# Changing a minibinder against a GCN5-related N-acetyltransferase

The target is a GCN5-related N-acetyltransferase from Alphaproteobacteria.

Target sequence: MNIRPATESDLPQILDIHNDAIRRLDAIWSEAEETLADRKAWLDDRNANGFTVLVAEEDGRILGHGSYGTYRSRSGYRKTVEHSIYLRDEAQGRGVGSALMEALIDDAKAKGFHLMVGVIDSKNEGSIRFHARHGFEMLGVLPQSGFKHGRWLDQVNMYLILNDDPAPPRGW

Starting binder, the first reference: MRSRYSRAFLQYLWQGMKANGLTDMTQDEFIRLANTRRGRRALEELRRRAGGLNNLEFYKAGARLFSE

All structures and binding effects described here are computed predictions, not measurements.

## Trial 1: F9E, Y12R

Q: Is the F9E/Y12R variant worth synthesizing for tighter binding?

A: No, it is predicted to bind worse than the reference, the best design so far. Binder Phe9 packs against target Asp106, Asp107 and Ala110. Binder Tyr12 contacts target Ile3, Arg4, Pro5, Thr52 and Leu54 and hydrogen-bonds to Asp107. The variant has no reliable pose, but it probably loses aromatic packing while bringing an acid near the aspartates.

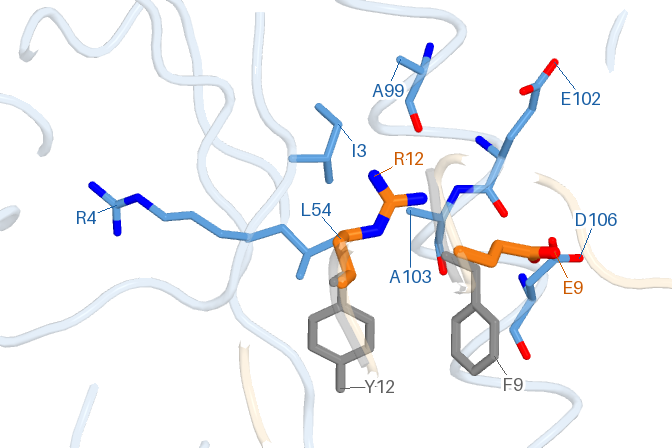
F9E and Y12R are overlaid on the reference pose, old side chains gray and new orange, with target residues including Ile3, Leu54 and Asp106 in blue. Each close-up shows one of several predicted models, with close polar atoms joined by dashes; the discussion ignores those that don't recur across predictions.

## Trial 2: R4L, F9D

Q: What is the predicted binding consequence of R4L with F9D?

A: Decline. Binder Arg4, in a loop, only grazes target Asp106, whereas Phe9 in binder helix 1 rests against it. The variant cannot be placed confidently. Repulsion between aspartates is plausible, though neither change is tested alone.

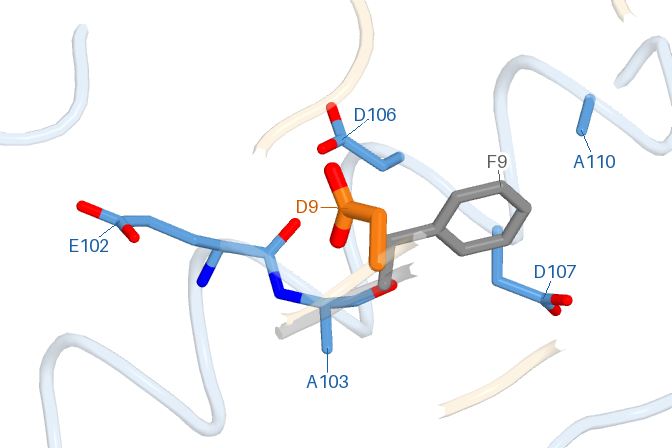
F9D is overlaid on the reference pose near target Asp106, Asp107 and Ala110.

## Trial 3: R47M, F58E

Q: What do R47M and F58E do to predicted affinity?

A: They lower it. Arg47, in binder helix 3, forms a salt bridge with target Asp165. Phe58, in binder helix 4, lies against target Ala110 and Lys111. The new contacts are uncertain, but methionine cannot form that bridge, and glutamate likely replaces aromatic packing poorly.

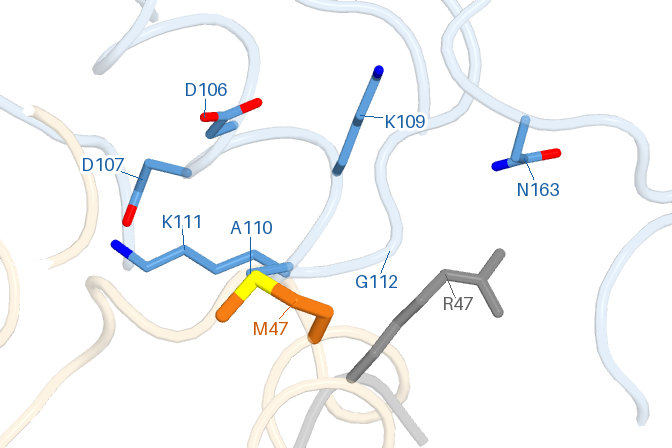
R47M is overlaid on the reference pose near target Lys109, Ala110 and Lys111.

## Trial 4: L53M

Q: Is the L53M variant expected to bind worse?

A: No, about equally, so the reference stays. Leucine and methionine in this binder loop both just brush target Asn49 and Gly50, so exchanging these nonpolar side chains probably alters little.

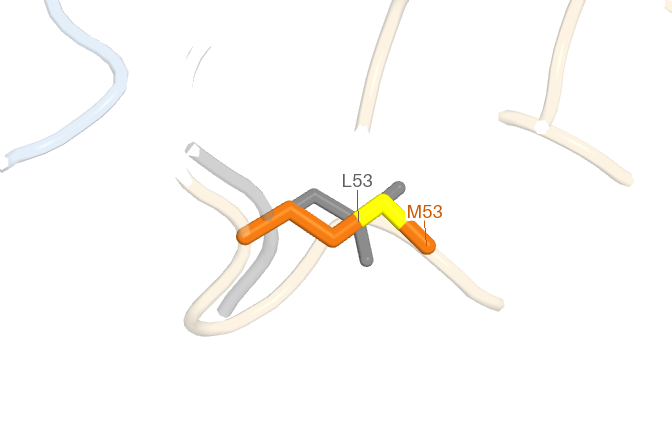
L53M is shown with no target residue near enough to draw.

## Trial 5: F9Y, N55S

Q: What is the expected affinity change for F9Y with N55S?

A: A decrease. Asn55, in binder helix 4, hydrogen-bonds to target Asn47, Lys111 and the Phe51 backbone. Serine may be too short for this network, while tyrosine adds a hydroxyl that may not fit at binder position 9. No dependable pose emerges, and either change could be responsible.

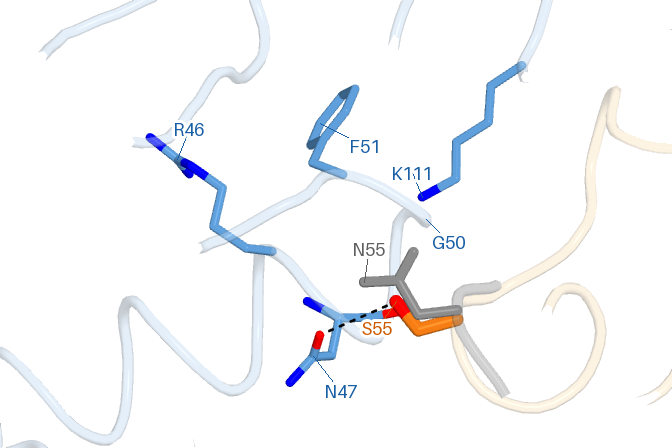
N55S is shown with target Asn47, Phe51 and Lys111.

## Trial 6: L46V

Q: Is L46V worth making if the goal is tighter binding?

A: No, its predicted binding is weaker. Binder Leu46 only skims target Ala110, and the variant's placement is uncertain, so contacts do not explain this. Beta-branched valine may destabilize helix 3.

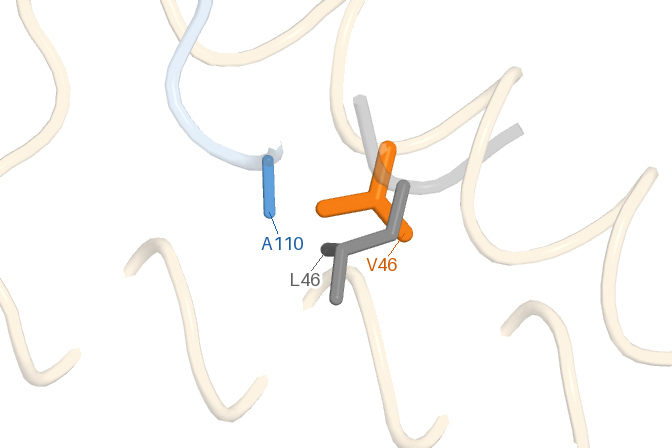
L46V is shown with target Ala110.

## Trial 7: A8E, Q11R, N55D

Q: Which word describes the predicted binding effect of A8E, Q11R and N55D?

A: Decline. Binder Ala8 and Gln11 lightly touch target Ile3, and both become larger and charged. Aspartate at binder position 55 keeps asparagine's shape but lacks its side-chain hydrogen-bond donor, which may disrupt the network around target Asn47 and Phe51. There is no trustworthy pose to confirm this.

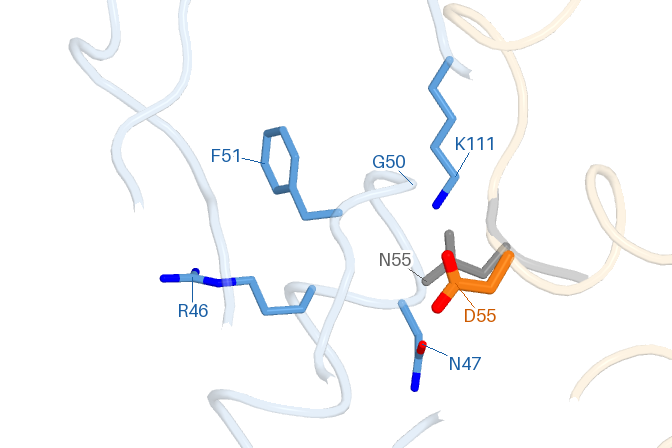
N55D is overlaid on the reference pose near target Asn47, Phe51 and Lys111.

## Trial 8: R4K, R47E, N54L

Q: What do R4K, R47E and N54L do to computed affinity?

A: They reduce it. Binder Arg4 is peripheral and lysine keeps its charge, while binder Asn54, against target Ala48, becomes nonpolar. The variant's pose is unresolved, but R47E is a likely contributor, since it turns the partner of target Asp165 into another acid.

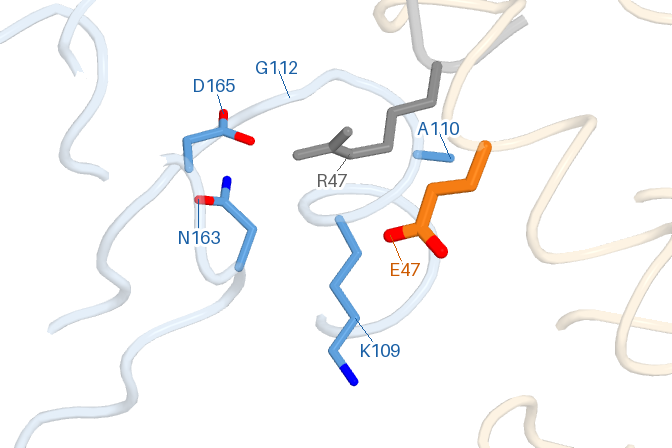
R47E is shown with target Ala110 and Asp165.

## Trial 9: A50V, L53T

Q: Is the A50V/L53T variant predicted to bind worse?

A: Yes, worse. Ala50, in binder helix 3, sits against target Lys111, where valine may be too bulky. Threonine also makes binder position 53 smaller and more polar. The variant has no convincing placement, and the two effects cannot be separated.

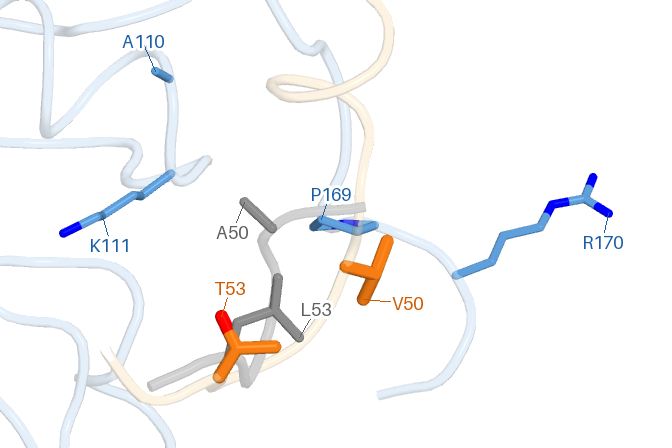
A50V and L53T are overlaid on the reference pose near target Ala110, Lys111, Pro169 and Arg170.

## Trial 10: G16F

Q: What affinity change is expected for G16F?

A: A decrease. Gly16, in binder helix 1, just reaches target Pro5. Phenylalanine's contacts cannot be assigned reliably, but its ring may need more room than this spot offers.

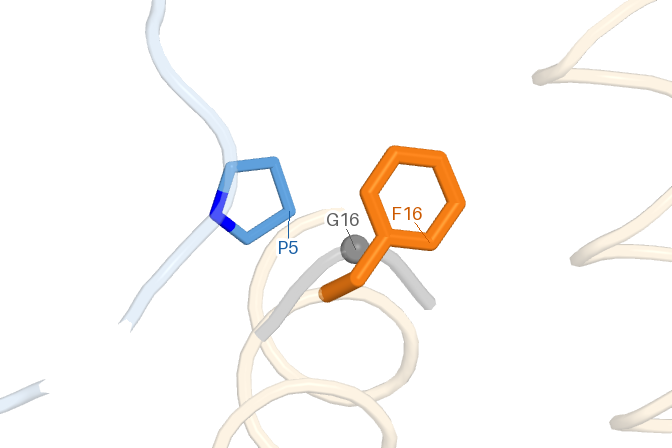
G16F is shown with target Pro5.

## Trial 11: Q27E, R47F

Q: Is the Q27E/R47F variant worth synthesizing to gain affinity?

A: No, it is modelled as a weaker binder. Gln27, in binder helix 2, has no lasting target contact. Although the new pose is uncertain, this points to R47F, which removes the charge that pairs with target Asp165.

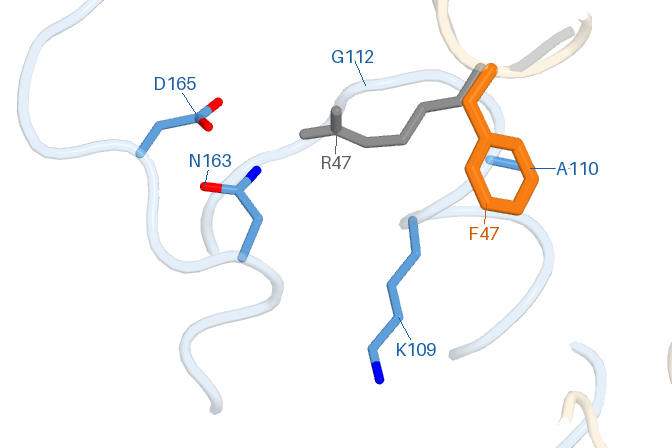
R47F is shown with target Ala110 and Asp165.

## Trial 12: T36S, N54S

Q: What is the predicted binding consequence of T36S with N54S?

A: Improvement. Binder loop position 36 makes no steady target contact before or after, and Ser54 rests on target Ala48 just as asparagine does. These contacts do not explain the gain. Both changes enter the new reference.

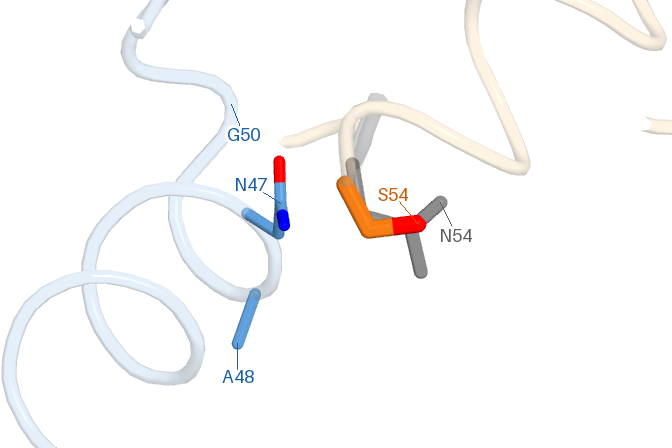
N54S is shown with target Asn47, Ala48 and Gly50.

## Trial 13: Q15R, R47Y, L53R

Q: What do Q15R, R47Y and L53R do to predicted affinity?

A: They lower it sharply. In the current reference, binder Gln15 hydrogen-bonds to target Asn2 and the Ile3 backbone and lies against target Arg4. An arginine here could lose those bonds and meet a like charge, while R47Y forfeits the salt bridge. Without a credible pose, both explanations remain tentative.

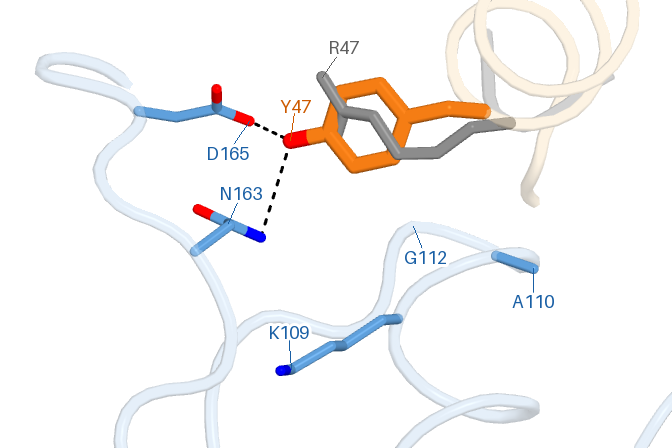
R47Y is shown with target Ala110 and Asp165.

## Trial 14: R47F, L53R, N55D

Q: Is the R47F/L53R/N55D variant expected to bind worse?

A: Yes, far worse. The binder loses both its charged partner for target Asp165 and its amide beside target Asn47 and Phe51, and gains a charge at peripheral position 53. Its placement is unclear, but disturbing two polar anchors together may account for the large drop.

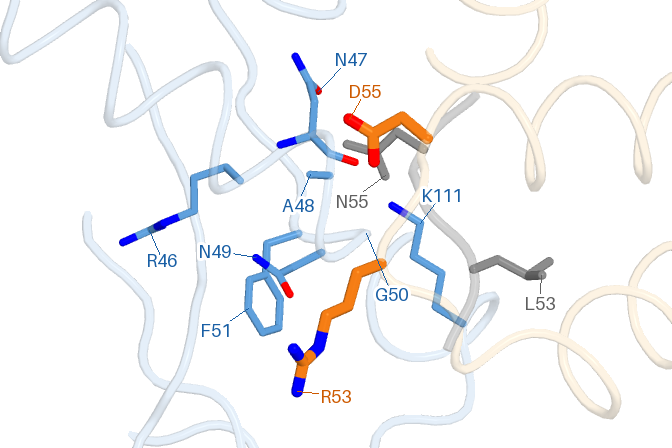
N55D and L53R are overlaid on the reference pose near target Asn47, Asn49, Phe51 and Lys111.

## Trial 15: R47M, L53A

Q: What is the expected affinity change for R47M with L53A?

A: A decrease. Methionine could still pack against target Ala110 but offers Asp165 no charge, and alanine trims a binder side chain that hardly meets the target. No firm pose results, though the outcome again fits a need for the salt bridge.

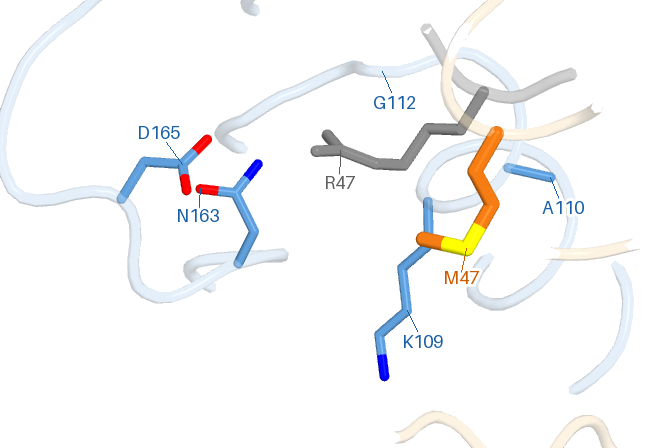
R47M is shown with target Ala110, Gly112 and Asp165.

## Trial 16: Q15N

Q: Is Q15N worth synthesizing for tighter binding?

A: Yes, it is predicted to bind far better and becomes the reference. Binder Asn15 keeps glutamine's hydrogen bonds to target Asn2 and the Ile3 backbone, and its packing against target Arg4. The new contacts arise nearby: binder Ala8 meets target Ala99, and binder Gln11 packs against target Asn2 and hydrogen-bonds to the Ile3 backbone. An amide one methylene shorter may let helix 1 settle closer.

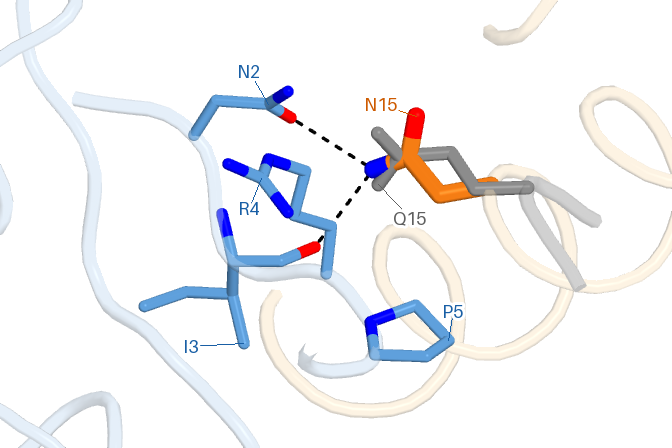
Q15N is shown with target Asn2, Ile3, Arg4 and Pro5.

## Trial 17: G16A, S54N, Y59W

Q: Which word sums up the predicted binding effect of G16A, S54N and Y59W?

A: Improvement. Binder Ala16 and Trp59 both pack against target Pro5, which glycine and tyrosine only graze. A methyl group and a broader ring plausibly suit proline's nonpolar surface. Binder position 54 returns to asparagine and stays against target Ala48. No single change can take the credit, and all three are kept.

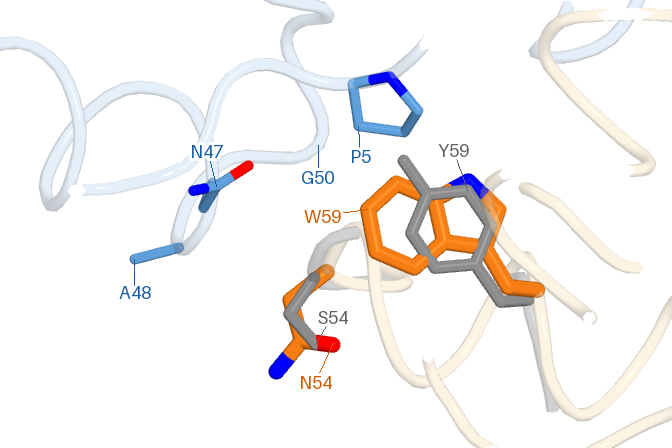
S54N and Y59W are shown with target Pro5, Asn47 and Ala48.

## The resulting design

The best design comes from trial 17. It carries Q15N, G16A, T36S and Y59W and is predicted to bind far better than the start, with a confidently modelled interface.

Final sequence: MRSRYSRAFLQYLWNAMKANGLTDMTQDEFIRLANSRRGRRALEELRRRAGGLNNLEFWKAGARLFSE

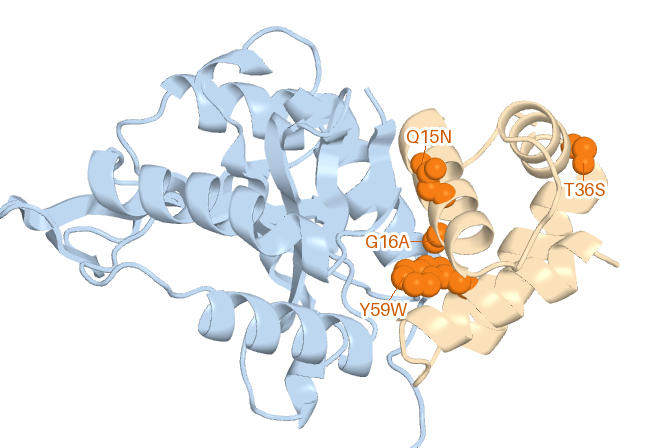
The final complex shows the target in pale blue and the binder in pale orange, with side chains that differ from the start as orange spheres.

## What this target wants

Along the target's Asn2 to Pro5 stretch, the predictions favor close-fitting amides and nonpolar packing. Binder Asn15 has the clearest support, with Gln11 bonding alongside it. Binder Ala16 and Trp59, tested only together, cover target Pro5.

The predictions also favor keeping binder aromatics Phe9, Tyr12 and Phe58 against the target helix spanning Asp106 to Lys111, binder Arg47 opposite target Asp165, and binder Asn55 bonded to target Asn47, Phe51 and Lys111. These preferences are inferred from contacts and combined changes.

They argue against acids at binder positions 9, 55 and 58, losing the positive charge at 47, a bulky ring at 16, and valine at 46 or possibly 50.